Interviewer: The target is the regulatory protein GemA from Acetobacteraceae: MMADNRKGRYAKLSIARKELCLDEDAFRDRLERETGKRSMRQMSIAELDKVLDGFKKDGFRPARRPAVSSRPEVRKVFALWKELAPALRSGGTRESLRAFVKRMVGVDDPNFLSGSQAGVVIEALKAWEKRIHE

The starting binder is a nanobody: DVQLVESGGGLVQAGGSLRLSCAASGFTEDTLFMYWGRQAPGKGREWVSGIVLDNGLIAYASSVKGRFTISRDNAKNTLYLQMNNLKPEDTALYYCARMKISSREPFFDFYWGQGTQVTVSS

Where do they meet?

Designer: On a mostly helical surface, where the target's hydrophobic Phe100, Met104, Val120 and Trp128 lie among its charged Arg103, Glu123 and Arg131. All three binding loops, CDR1 to CDR3, take part. Numbering is sequential along each chain, with no antibody scheme. Every structure and outcome here is a computed prediction, not an experimental measurement.

Interviewer: Is binding gained or reduced with tyrosine in place of the binder's Leu57?

Designer: Gained, in the prediction, so this candidate becomes the running best. Both side chains rest on the target's Gly119, Val120 and Glu123, but a flat ring in CDR2 may cover that stretch of helix better. Elsewhere, binder Asp109 gains a salt bridge to target Arg103.

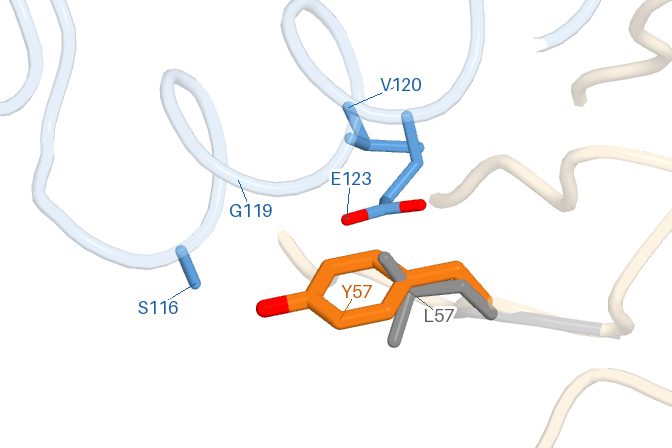
Tyrosine in place of Leu57 near target Ser116, Gly119, Val120 and Glu123, with the old side chain overlaid in gray, the new in orange and the target's residues in blue. Dashes in these pictures mark polar contacts in a single prediction; the text goes by what most predictions agree on, which may be fewer bonds.

Interviewer: Where does a candidate with leucine in place of each of Phe33, Val52 and Phe108 land relative to the running best?

Designer: Far below it, with no reliable binding arrangement predicted. The original residues, one per loop, cover target side chains including Met104, Val120 and Trp128. Reshaping all three may spoil the fit, but no single mutation can be blamed.

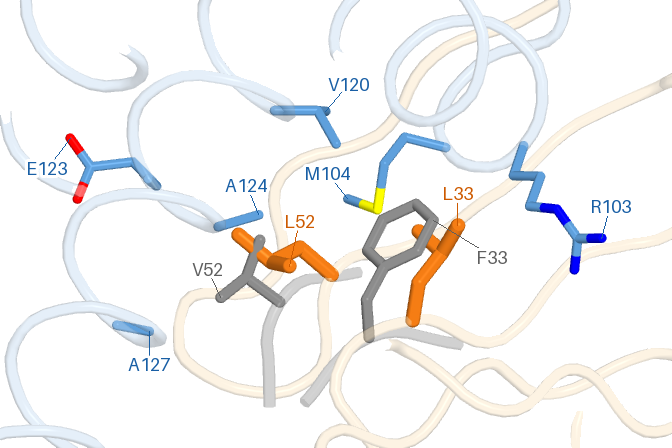
Leucines in place of Val52 and Phe33, with target Met104, Val120, Glu123 and Ala124.

Interviewer: Do arginine in place of Asp30, glutamate in place of Asp54 and leucine in place of Ile101 make the association less stable?

Designer: Yes, it is predicted to be less stable. Position 30 still only grazes target Arg131, and position 101 keeps its contacts. In CDR2, the longer acid at 54 pairs with target Lys130 instead of Arg131, while binder Pro106 leaves target Leu88. Either change could contribute.

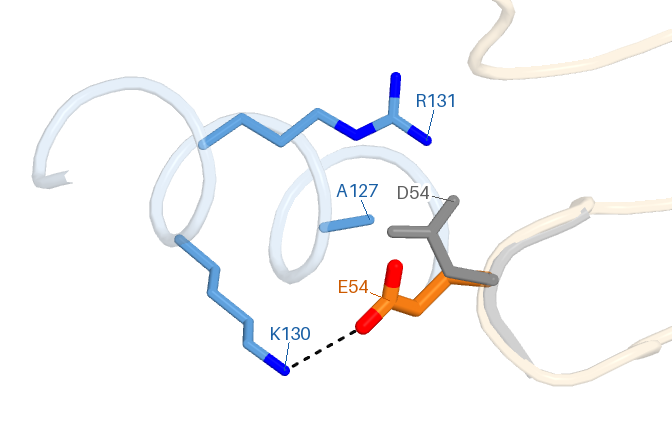
Glutamate in place of Asp54, with target Ala127, Lys130 and Arg131.

Interviewer: Is binding gained or reduced with asparagine in place of Asp54, aspartate in place of Glu105 and tyrosine in place of Phe108?

Designer: Neither; predicted binding is about the same, and the running best stays. Positions 54 and 105 lose their salt bridges to target Arg131 and Arg89, while the ring at 108 still meets target Phe100 and Trp128. Those bridges seem dispensable, at least in this combination.

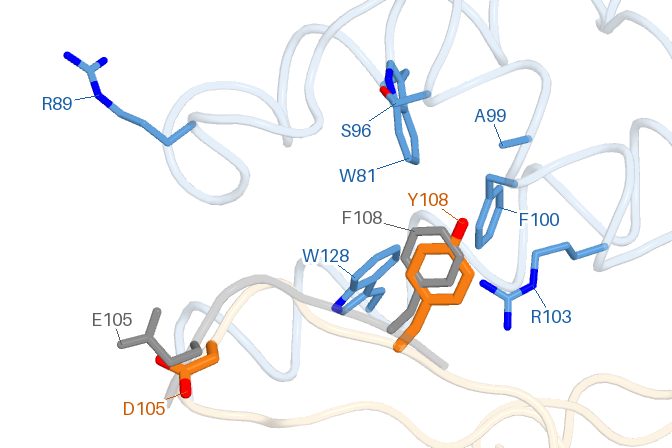
Tyrosine in place of Phe108 and aspartate in place of Glu105, with target Arg89, Phe100 and Trp128.

Interviewer: Where does lysine in place of Thr31 land?

Designer: Below the running best in the prediction. This CDR1 residue hydrogen-bonds to target Arg131 through its backbone either way, so the contacts don't explain the drop. A positive charge near that arginine may be unfavorable.

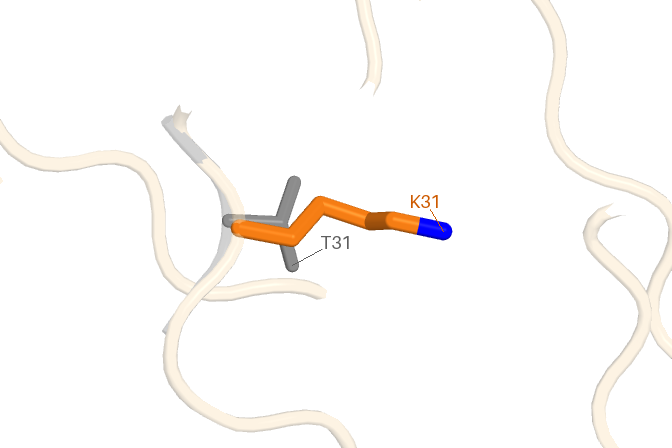
Lysine in place of Thr31, with no target residue near enough to draw.

Interviewer: Is the association less stable with tyrosines in place of Asp54 and Ile101, plus arginine in place of Asp109?

Designer: Yes, far less stable, as modelled. Tyr54 hydrogen-bonds to target Lys130, and Tyr101 stays against target Trp128 and Arg131. However, the salt bridges to target Arg131 and Arg103 disappear, as does packing by binder Pro106. Making the binder more positive may suit this arginine-rich surface poorly, though the added bulk could matter too.

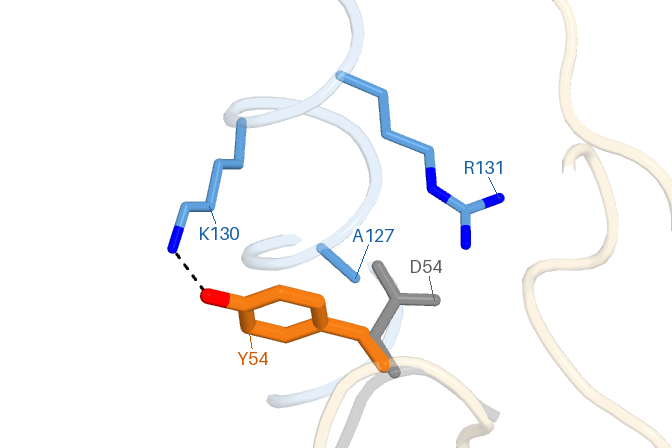
Tyrosine in place of Asp54, with target Ala127, Lys130 and Arg131.

Interviewer: Is binding gained or reduced with tyrosine in place of Phe33?

Designer: A gain is predicted, and Tyr33 joins Tyr57 in the running best. This CDR1 ring still lies against target Met104 and Val120, and its new hydroxyl can reach the backbone of Met104, which loses its hydrogen bond to binder Trp47. Binder Tyr35 also gains a bond to the backbone of target Arg103. The likely benefit is polar anchoring with the ring's packing preserved.

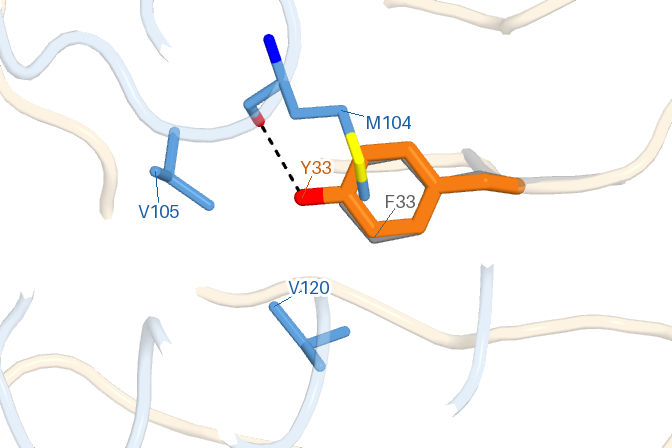
Tyrosine in place of Phe33, with target Met104, Val105 and Val120.

Interviewer: Where does tyrosine in place of Val52 land relative to that design?

Designer: Far below it, as computed. The CDR2 valine sits against target Glu123 and Ala124. Tyrosine adds hydrogen bonds to the target's backbone, but the binder shifts, and its Glu29 and Thr31 lose their backbone bonds to target Arg131. The ring probably needs more room than this spot offers, so local gains come at a cost elsewhere.

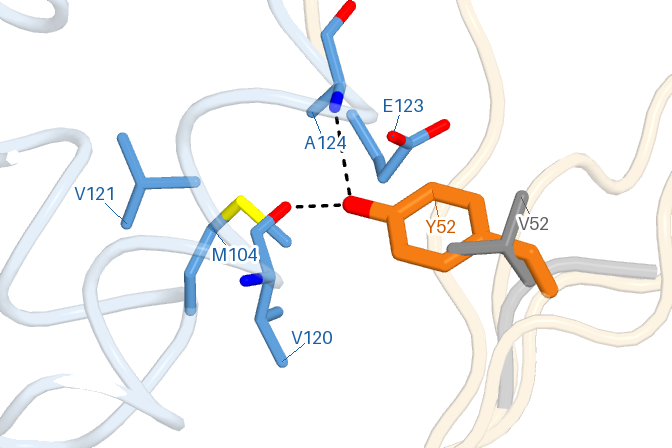
Tyrosine in place of Val52, with target Val120, Glu123 and Ala124.

Interviewer: Does aspartate in place of Ile101 make the association less stable?

Designer: No, expected stability is about the same, and the mutation isn't kept. This CDR3 position gives up packing against target Trp128 and forms a salt bridge with target Arg131. The two effects may roughly cancel.

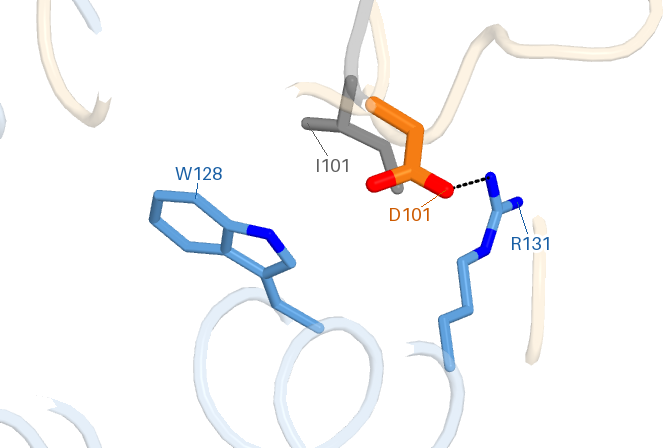
Aspartate in place of Ile101, with target Trp128 and Arg131.

Interviewer: Is binding gained or reduced with leucine in place of Phe110?

Designer: Neither, by prediction, so the running best stands. Leucine loses the CDR3 ring's hold on target Arg103 and Met104, but binder Met99 picks up both, which may compensate.

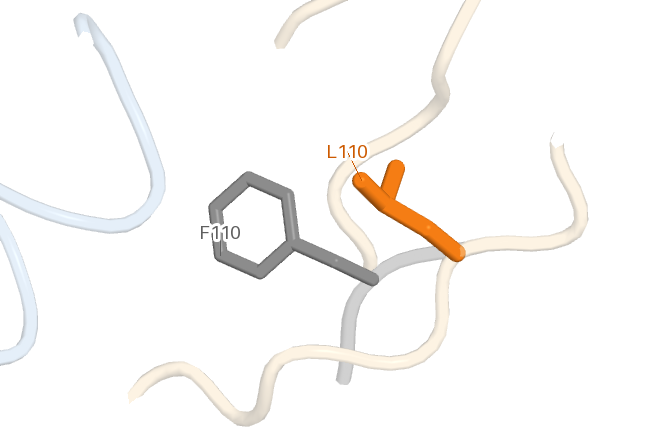
Leucine in place of Phe110, with no target residue close enough to show.

Interviewer: Where does a candidate land with valine in place of Ile101, glycine in place of Pro106 and asparagine in place of Phe110?

Designer: Above the running best in the prediction, and all three CDR3 mutations carry forward. Val101 keeps target Trp128 but releases Arg131. Gly106 trades proline's packing on target Ala87 and Leu88 for a backbone-to-backbone hydrogen bond with Arg89. Asn110 bonds to the backbone of target Arg103, leaving Met104 to binder Met99. Smaller residues may let the loop settle better, but the credit belongs to the set.

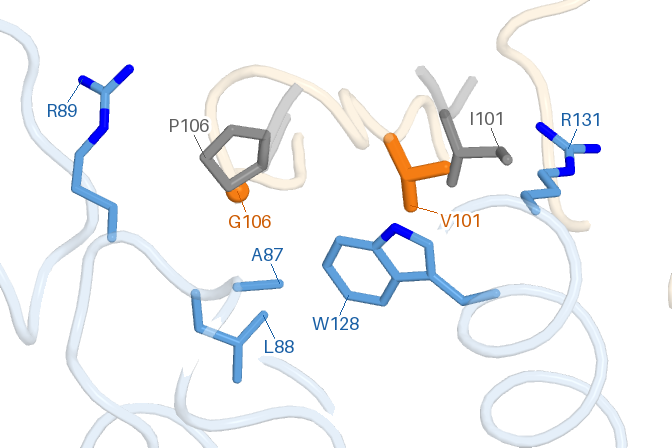
Glycine in place of Pro106 and valine in place of Ile101, with target Ala87, Leu88, Arg89, Trp128 and Arg131.

Interviewer: Do serine in place of Val52, proline in place of Tyr57 and aspartate in place of Val101 make the association less stable?

Designer: Yes, much less stable in the prediction, which finds no dependable placement for the binder. The original side chains cover the target's helix at Gly119, Val120, Glu123, Ala124 and Trp128. Losing that nonpolar surface could hurt, and proline might distort CDR2, but the causes can't be separated.

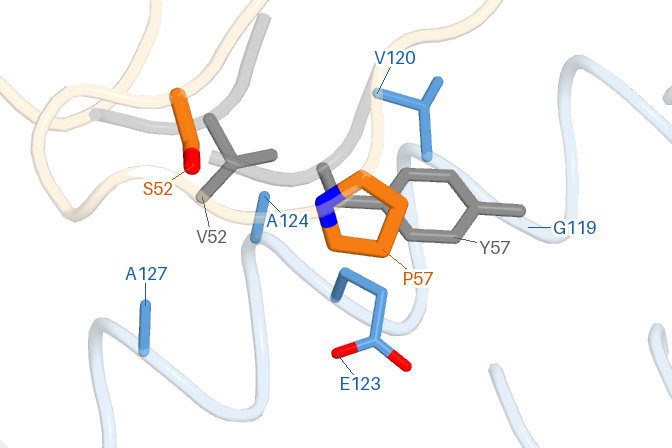
Proline in place of Tyr57 and serine in place of Val52, overlaid on the earlier pose beside target Gly119, Val120, Glu123 and Ala124.

Interviewer: Is binding gained or reduced with leucine in place of Phe108 alone?

Designer: Neither; modelled binding hardly changes, and phenylalanine stays. Its ring lies among target Ala99, Phe100, Arg103 and Trp128, whereas leucine makes no lasting contact. The contacts don't explain this tolerance, but it suggests that a well-packed residue need not be essential.

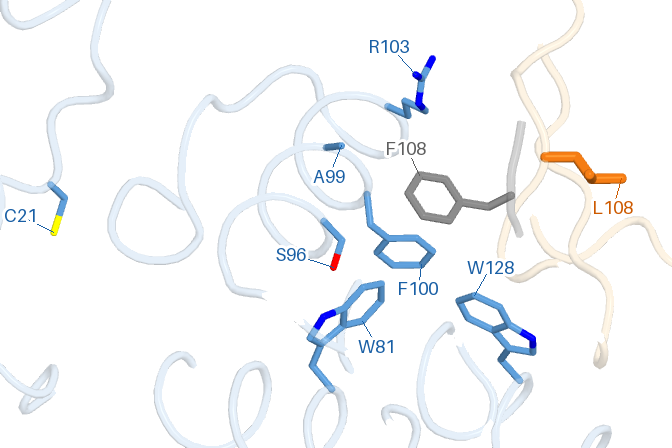
Leucine in place of Phe108, with target Ala99, Phe100, Arg103 and Trp128.

Interviewer: Where does tryptophan in place of Gly106 land?

Designer: On par with the running best, as computed, so it isn't adopted. The backbone bond to target Arg89 gives way to packing against target Ala99, Phe100, Arg103 and Trp128, while binder Ser103 loses its contacts. CDR3 seems able to exchange one grip for a comparable one.

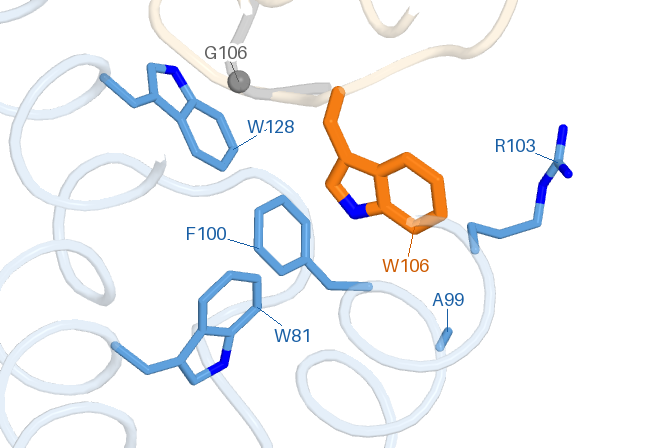
Tryptophan in place of Gly106, with target Trp81, Ala99, Phe100, Arg103 and Trp128.

Interviewer: Is the association less stable with threonine in place of Tyr35, leucine in place of Tyr57 and lysine in place of Val101?

Designer: Yes, the predicted loss is large. The binder shifts, and position 35 in CDR1 loses its bond to the backbone of target Arg103. Leu57 only brushes the patch that tyrosine covers, and Lys101 scarcely reaches target Trp128 and Arg131. Loosening all three loops together probably accounts for the drop.

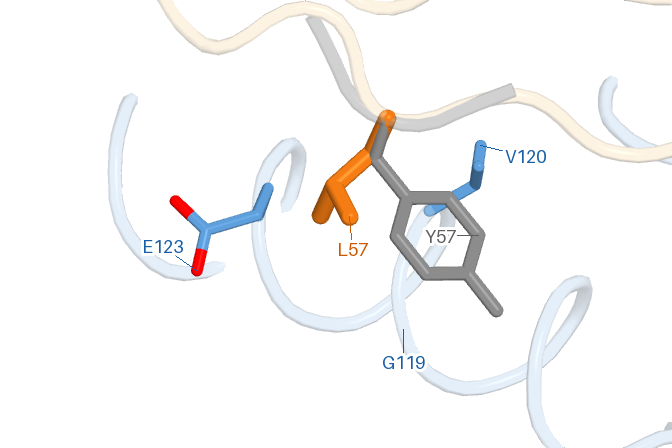
Leucine in place of Tyr57, with target Gly119, Val120 and Glu123.

Interviewer: Is binding gained or reduced with glutamate in place of Thr31, histidine in place of Tyr57 and methionine in place of Ser102?

Designer: Neither, in the prediction, and the running best is unchanged. Glu31 keeps the backbone bond to target Arg131, and position 102 loses only a faint touch on target Trp128. His57 leaves target Gly119 but still covers Val120 and Glu123, consistent with a ring suiting that spot.

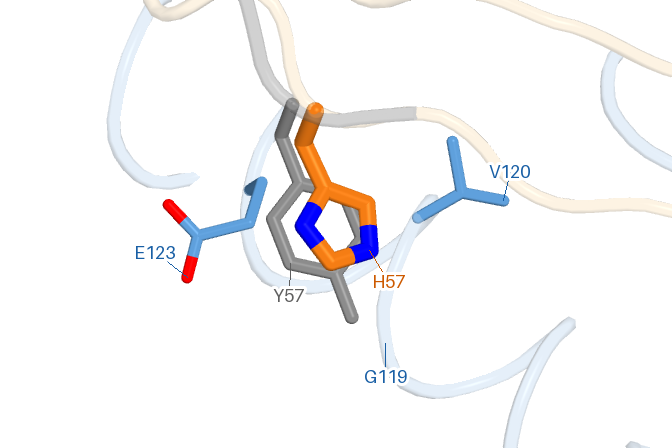
Histidine in place of Tyr57, with target Gly119, Val120 and Glu123.

Interviewer: Does histidine in place of Val52 make the association less stable?

Designer: Yes, it is expected to be far less stable. Histidine keeps the packing on target Glu123 and Ala124 and adds a bond to the backbone of Glu123, so the contacts offer no explanation. Crowding, or the cost of burying a polar ring, is plausible.

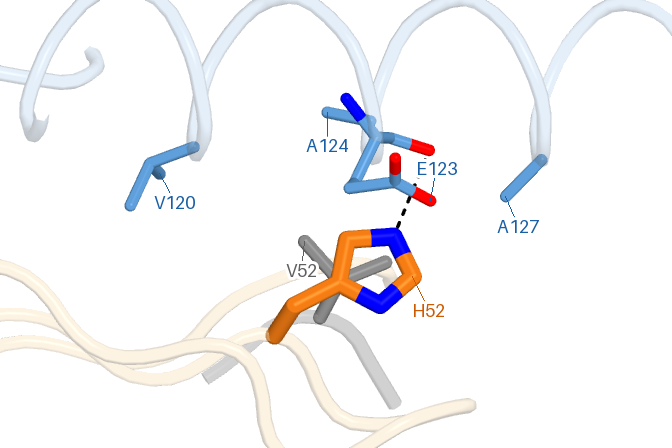
Histidine in place of Val52, with target Val120, Glu123, Ala124 and Ala127.

Interviewer: Which design is best overall?

Designer: The one with tyrosines in place of Phe33 and Leu57, valine in place of Ile101, glycine in place of Pro106 and asparagine in place of Phe110. It is predicted to bind far better than the start, with a confidently modelled interface.

Its sequence is: DVQLVESGGGLVQAGGSLRLSCAASGFTEDTLYMYWGRQAPGKGREWVSGIVLDNGYIAYASSVKGRFTISRDNAKNTLYLQMNNLKPEDTALYYCARMKVSSREGFFDNYWGQGTQVTVSS

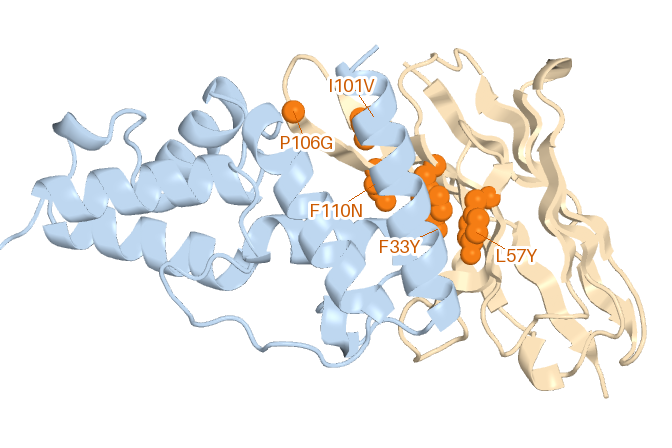
The whole final complex, with the target in pale blue, the binder in pale orange and side chains that differ from the start as orange spheres.

Interviewer: So what does this target want from a binder?

Designer: The predictions favor rings around the target's Val120: tyrosine at binder position 57 to lie along the helix, and tyrosine at 33 to combine packing with a bond to the backbone of target Met104. They also favor compact valine at 52, since every candidate that replaces it fares far worse.

In CDR3 they favor Val101, Gly106 and Asn110 together, touching target Trp128 and bonding to the target's backbone at Arg89 and Arg103. That loop is fairly forgiving of single mutations, even at Phe108.

They argue against rings at binder position 52, against stripping packing from several loops at once and, more tentatively, against positive charge near the target's Arg131 and Arg103. An extra hydrogen bond appears to help only when the surrounding fit survives.